# Shaping a nanobody against bacterial acylphosphatase

The target is a bacterial acylphosphatase, a small enzyme that hydrolyzes acyl phosphates. The site is a helix face and its neighboring loops and strand, where exposed hydrophobic side chains lie among charged ones.

Target sequence: MVRFYFRFTGRVQGVGFRFFVAMNAERCHLTGWVKNMSDGSVTAEVQGTRVEIEKFLNLIQTGNRFVRVDEIEKEERPYEENEKRFHVRY

Starting nanobody (VHH, 121 residues): QLQLVESGGGLVQAGGSMRLSCAASGTITDYVVGWHRQAPGKQRELVARIYGGVTELDDSVKGRFTISRDNTKNTVYLQMNSLKVEDTAVYYCAADSDPGDAAYSGDYAYWGQGTQVTVSS

Numbering runs sequentially along each chain and follows no antibody scheme. The target helix presents F19, F20, A22 and M23, bordered by R18, E26 and R27. Target loops supply V15, G16, N64, F66 and V67, and the C-terminal stretch adds F86, V88 and Y90. All structures here are modeled, so every effect on binding is a prediction.

Each candidate is built from the incumbent, the best design so far, and compared with it.

## CDR2 and CDR3 across the helix

The first candidate is Y51A/G52K in CDR2. Binder Y51 rests against target M23 and R27, while G52 only grazes target E26. The candidate ranks worse, and its placement on the target is uncertain. Losing the ring or crowding the loop with lysine could each be responsible.

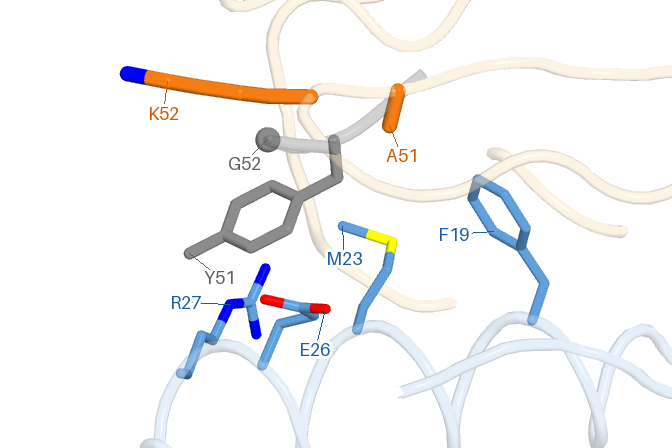
Y51A/G52K near target F19, M23, E26 and R27, with old side chains gray, new ones orange and target residues blue. Each close-up shows one of several predicted models, with close polar atoms joined by dashes; a bond that most other predictions lack is treated as absent in the text.

Y51D/G100H changes the same tyrosine along with a CDR3 glycine whose backbone hydrogen-bonds to target N64. It comes out far behind in the prediction, with no reliable bound arrangement. A carboxylate may sit poorly beside target M23, though the histidine's effect cannot be separated.

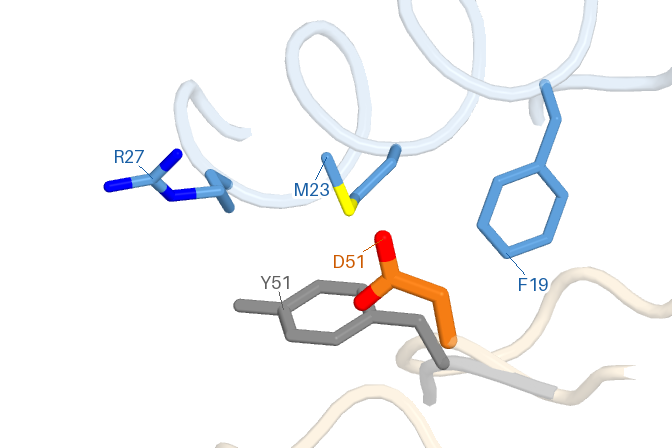
Y51D, laid onto the earlier design's pose, beside target F19, M23 and R27.

P99L/Y104F alters CDR3. Binder P99 touches target M23 and R27, while Y104 lies against target V15, G16, F20 and F66 and hydrogen-bonds to the F20 backbone. Predicted affinity is far higher, and this candidate becomes the incumbent.

L99 keeps the proline's partners. F104 gives up the hydrogen bond but adds target F17, N64 and V67. Elsewhere, binder V32 and V54 reach target M23, V54 meets target F86, and binder D107 loses its salt bridge to target R65. Better hydrophobic packing is a plausible cause, but this comparison credits neither replacement alone.

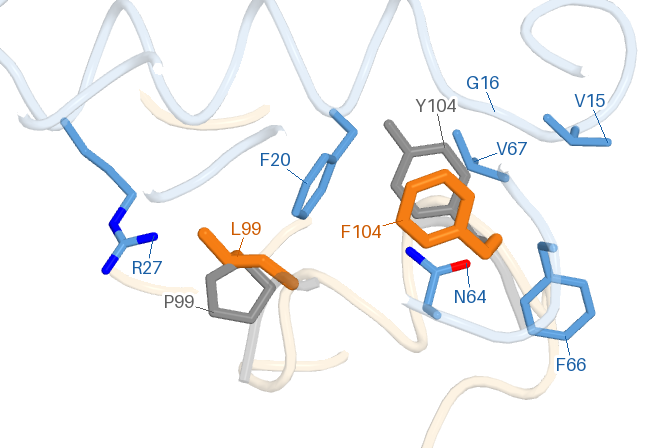
P99L/Y104F among target V15, G16, F20, R27, N64, F66 and V67.

Y51F removes the hydroxyl from a ring that now touches target F19, M23, E26 and R27. It ranks about the same, so Y51 stays. Phenylalanine keeps these neighbors except F19, suggesting that the hydroxyl adds little.

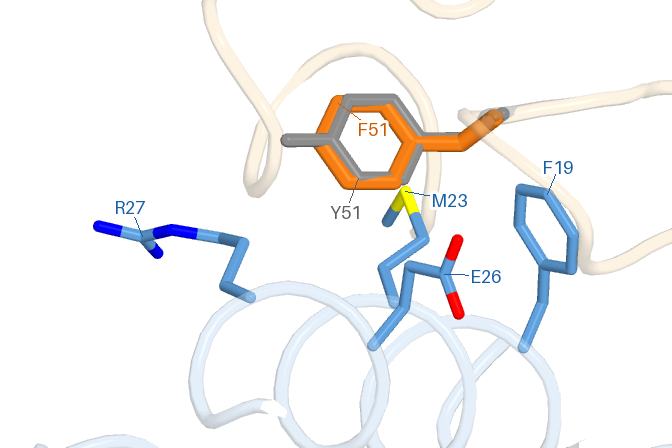
Y51F against target F19, M23, E26 and R27.

In R49Y/L99M, the original arginine contacts target F19 and the leucine contacts target M23 and R27. The pair ranks far worse. No dependable model of the complex emerges, so contacts cannot show which replacement is responsible.

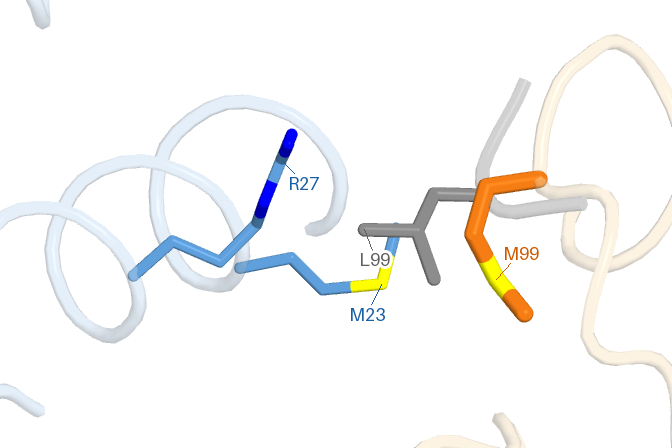
L99M, superimposed on the earlier design's pose, with target M23 and R27.

## The helix and its flanks

E56F replaces a CDR2 glutamate that lies against target R18 and F19 and forms a salt bridge with R18. Predicted affinity is lower. The ring touches target V15, F19 and Y90, while the salt bridge and binder V54's contact with target M23 disappear. This charged edge may suit a smaller, polar side chain.

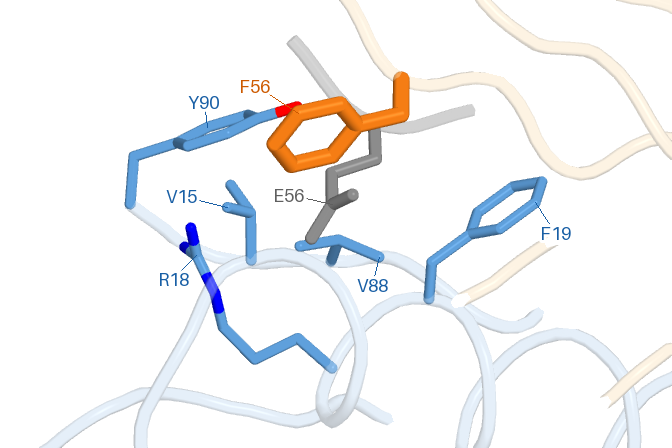
E56F among target V15, R18, F19, V88 and Y90.

V54Y enlarges a CDR2 valine nestled among target A22, M23, E26 and F86. The prediction puts it far behind. Tyrosine retains only A22, binder E56 loses its salt bridge, and binder L57 loses a backbone hydrogen bond to target Y90. The ring probably does not fit and displaces the adjoining CDR2 segment.

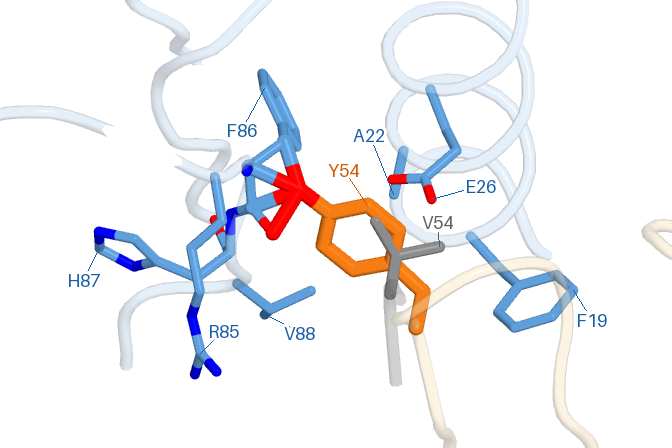
V54Y near target F19, A22, E26, F86 and V88.

F104W puts a larger ring where phenylalanine meets target V15, G16, F17, F20, N64, F66 and V67. It ranks far worse. Only V15, N64 and F66 remain in contact, and binder V32 and V54 lose packing as well. The pocket between helix and loops appears too tight for an indole.

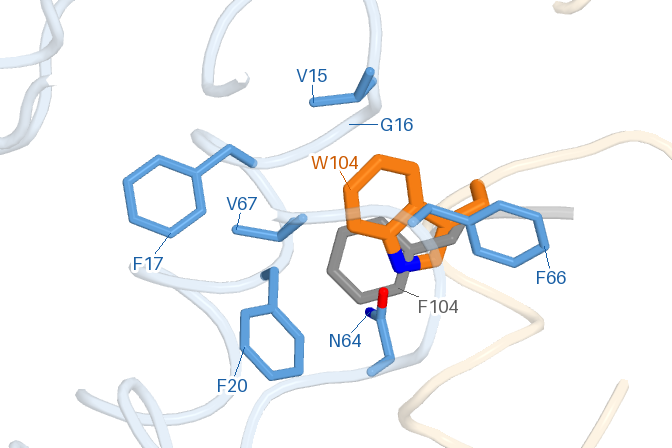
F104W with target V15, G16, F17, F20, N64, F66 and V67.

V32M lengthens a CDR1 side chain that touches target F19 and M23. The candidate comes out behind in the prediction. Methionine keeps both partners, but binder A103 parts from target F20, so the added length may nudge CDR3 aside.

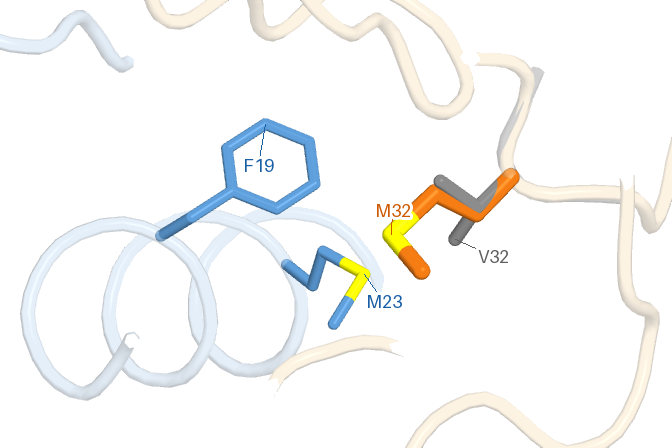
V32M beside target F19 and M23.

E56D shortens the acid that pairs with target R18 and touches F19. Predicted affinity is essentially unchanged, and the incumbent stays. Aspartate contacts only target F19, and binder Y51 and V54 also shed some contacts. The salt bridge thus seems dispensable, and its loss alone is unlikely to explain E56F.

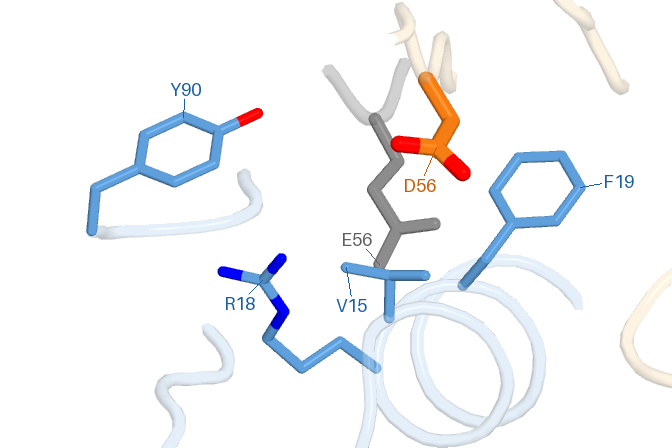
E56D near target V15, R18, F19 and Y90.

R49Y alone swaps the CDR2 arginine lying against target F19 for a ring. It ranks far worse and yields no trustworthy placement. This replacement is therefore sufficient for a large penalty without L99M. Arginine's flexibility or charge may matter, but the contacts do not say how.

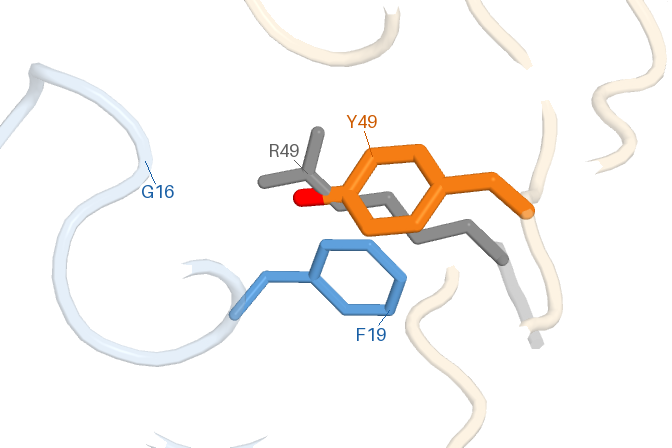
R49Y beside target G16 and F19.

V54L adds a carbon to the valine seated among target A22, M23, E26 and F86. Predicted affinity is lower. Leucine trades target F86 for F19, while binder V32 loses target F19, Y51 loses target R27, and L57 loses its hydrogen bond to target Y90. Together with V54Y, this suggests a penalty that grows with size.

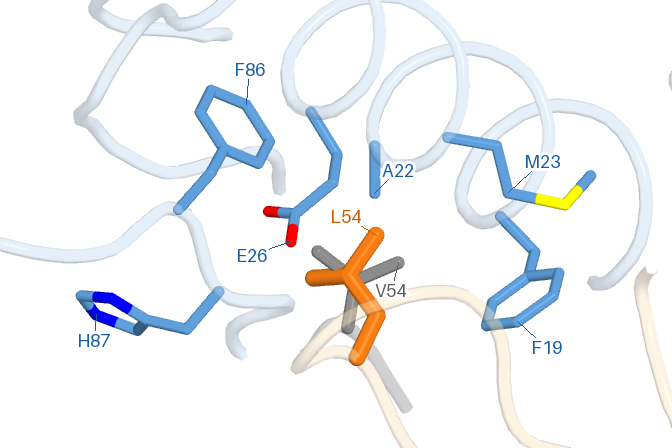
V54L among target F19, A22, M23, E26 and F86.

Y51N substitutes a small amide for the ring spanning target F19, M23, E26 and R27. It falls far behind in the prediction, and its binding geometry is unresolved. Since phenylalanine is tolerated here, a broad aromatic face is probably what the helix needs.

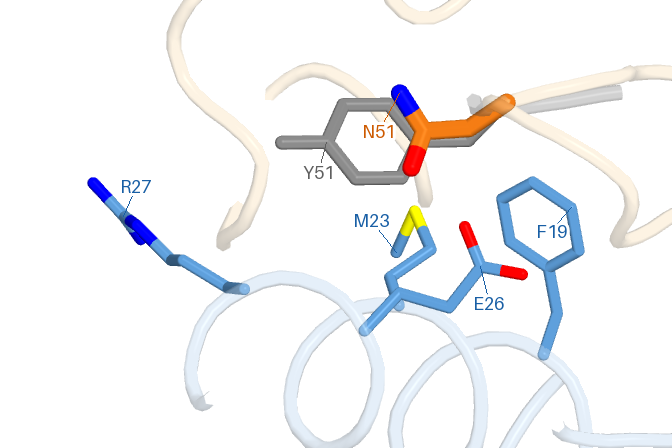
Y51N with target F19, M23, E26 and R27.

E56F/L99M changes both the glutamate beside target R18 and F19 and the leucine over target M23 and R27. It ranks far worse. F56 meets target V15, R18, F19 and V88, M99 adds target F20, and binder V54 loses target M23 and F86. The drop exceeds that of E56F alone, suggesting that flexible methionine serves less well than leucine, at least in this pairing.

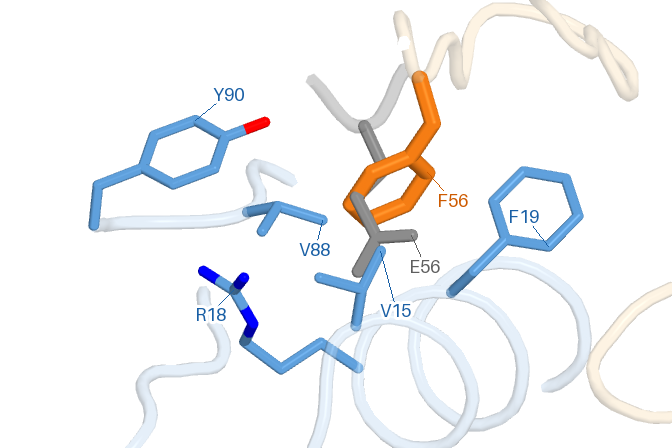
E56F, from the paired candidate, near target V15, R18, F19, V88 and Y90.

## The loop pocket and the target's C-terminus

L57I/F104K alters the CDR2 leucine whose backbone bonds to target Y90 and the ring enclosed by target F17, F20 and the loops. Predicted affinity is far lower. I57 only brushes Y90, K104 keeps just target V15 and F66, and binder V32 and V54 lose contacts. Charge in a hydrophobic pocket is a likely cost, though the lost hydrogen bond may contribute.

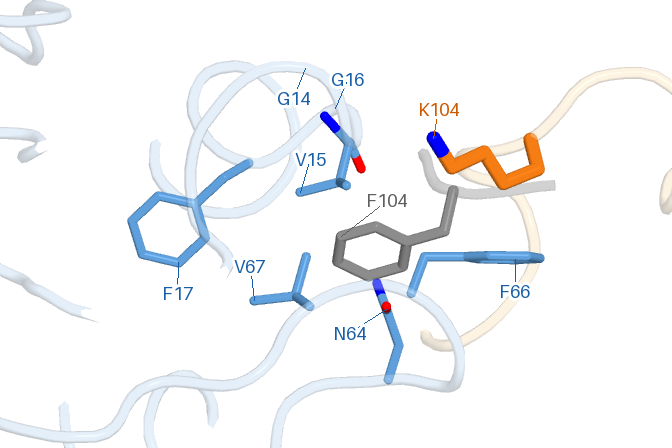
F104K among target V15, G16, F17, N64, F66 and V67.

G100E gives a side chain to a CDR3 glycine that now scarcely reaches target F20. It comes out ahead in the prediction and becomes the incumbent. Glutamate settles against F20, probably using its methylene groups to cover part of the ring.

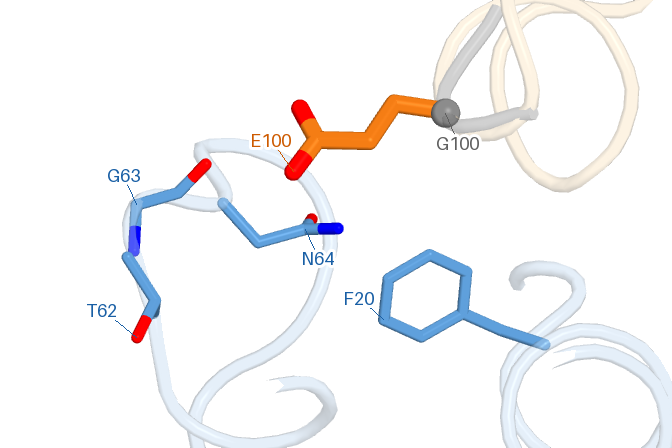
G100E near target F20, T62, G63 and N64.

F104Y restores the hydroxyl to the ring touching target V15, G16, F17, F20, N64, F66 and V67. The two designs rank about level, and F104 is retained. Tyrosine makes the same contacts, so either ring seems to fit. This hints that P99L drives much of the earlier paired gain, although the background now includes E100.

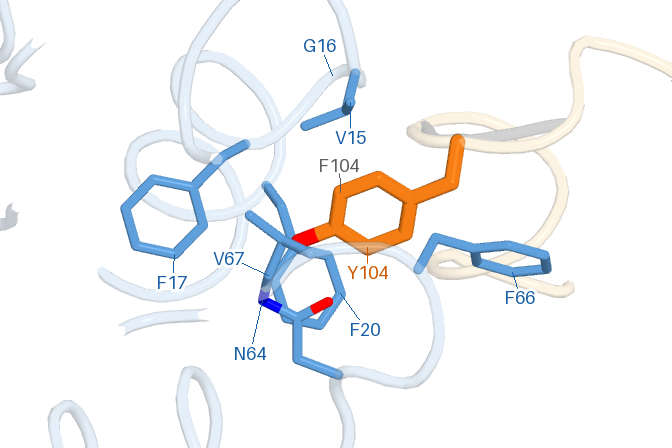
F104Y with target V15, G16, F17, F20, N64, F66 and V67.

F104S removes the ring from that same pocket. It ranks worse. Serine hydrogen-bonds to target N64 and the V15 backbone and touches F66, while binder V54 loses target M23. The new polar bonds apparently compensate only partly for the vacated space.

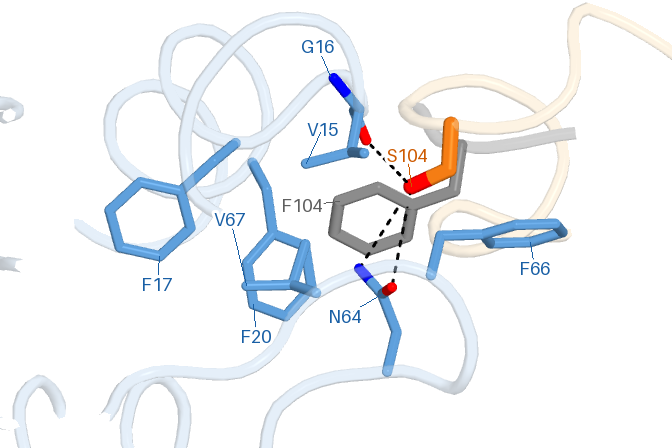
F104S amid target V15, G16, F17, F20, N64, F66 and V67.

L57W enlarges the residue that holds target Y90 through a backbone hydrogen bond. Predicted affinity is higher, and the replacement is kept. Tryptophan preserves the bond and also lies against Y90, while binder framework residue K62 leaves Y90 and V32 leaves target F19. The added aromatic contact probably outweighs those losses.

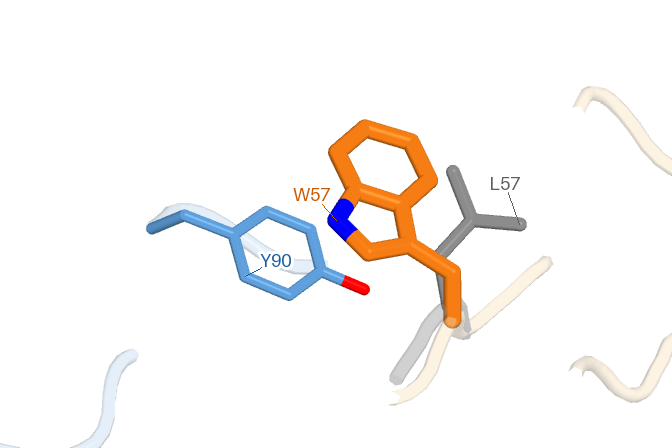
L57W beside target Y90.

## The whole interface

The best design of the series carries L57W/P99L/G100E/Y104F. It ranks far better than the start, and its interface is modeled with confidence.

Final sequence: QLQLVESGGGLVQAGGSMRLSCAASGTITDYVVGWHRQAPGKQRELVARIYGGVTEWDDSVKGRFTISRDNTKNTVYLQMNSLKVEDTAVYYCAADSDLEDAAFSGDYAYWGQGTQVTVSS

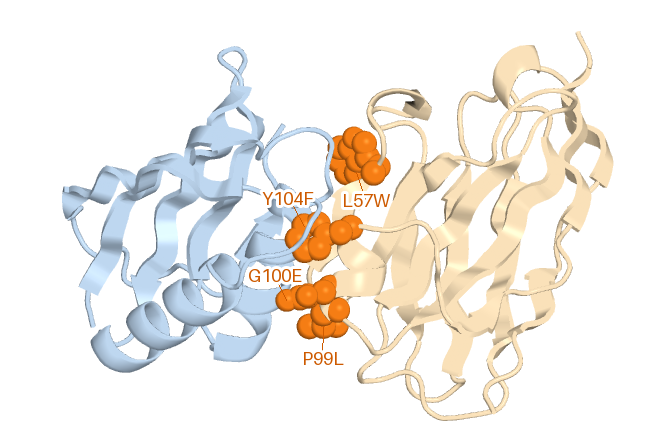
The final complex, with the target pale blue, the binder pale orange and side chains that differ from the start as orange spheres.

The predictions favor a binder that covers the target's hydrophobic helix face with closely fitted side chains. That means tyrosine or phenylalanine at binder position 51, valines at 32 and 54, arginine at 49 against target F19, and probably leucine at 99 over target M23 and R27. The adjoining pocket prefers phenylalanine or tyrosine at binder position 104. At the margins, the predictions favor glutamate at 100 against target F20, tryptophan at 57 against target Y90, and either acidic residue at 56.

They disfavor extra bulk at binder positions 32 and 54, tyrosine at 49, phenylalanine at 56, small polar residues at 51, and tryptophan, serine or probably lysine at 104.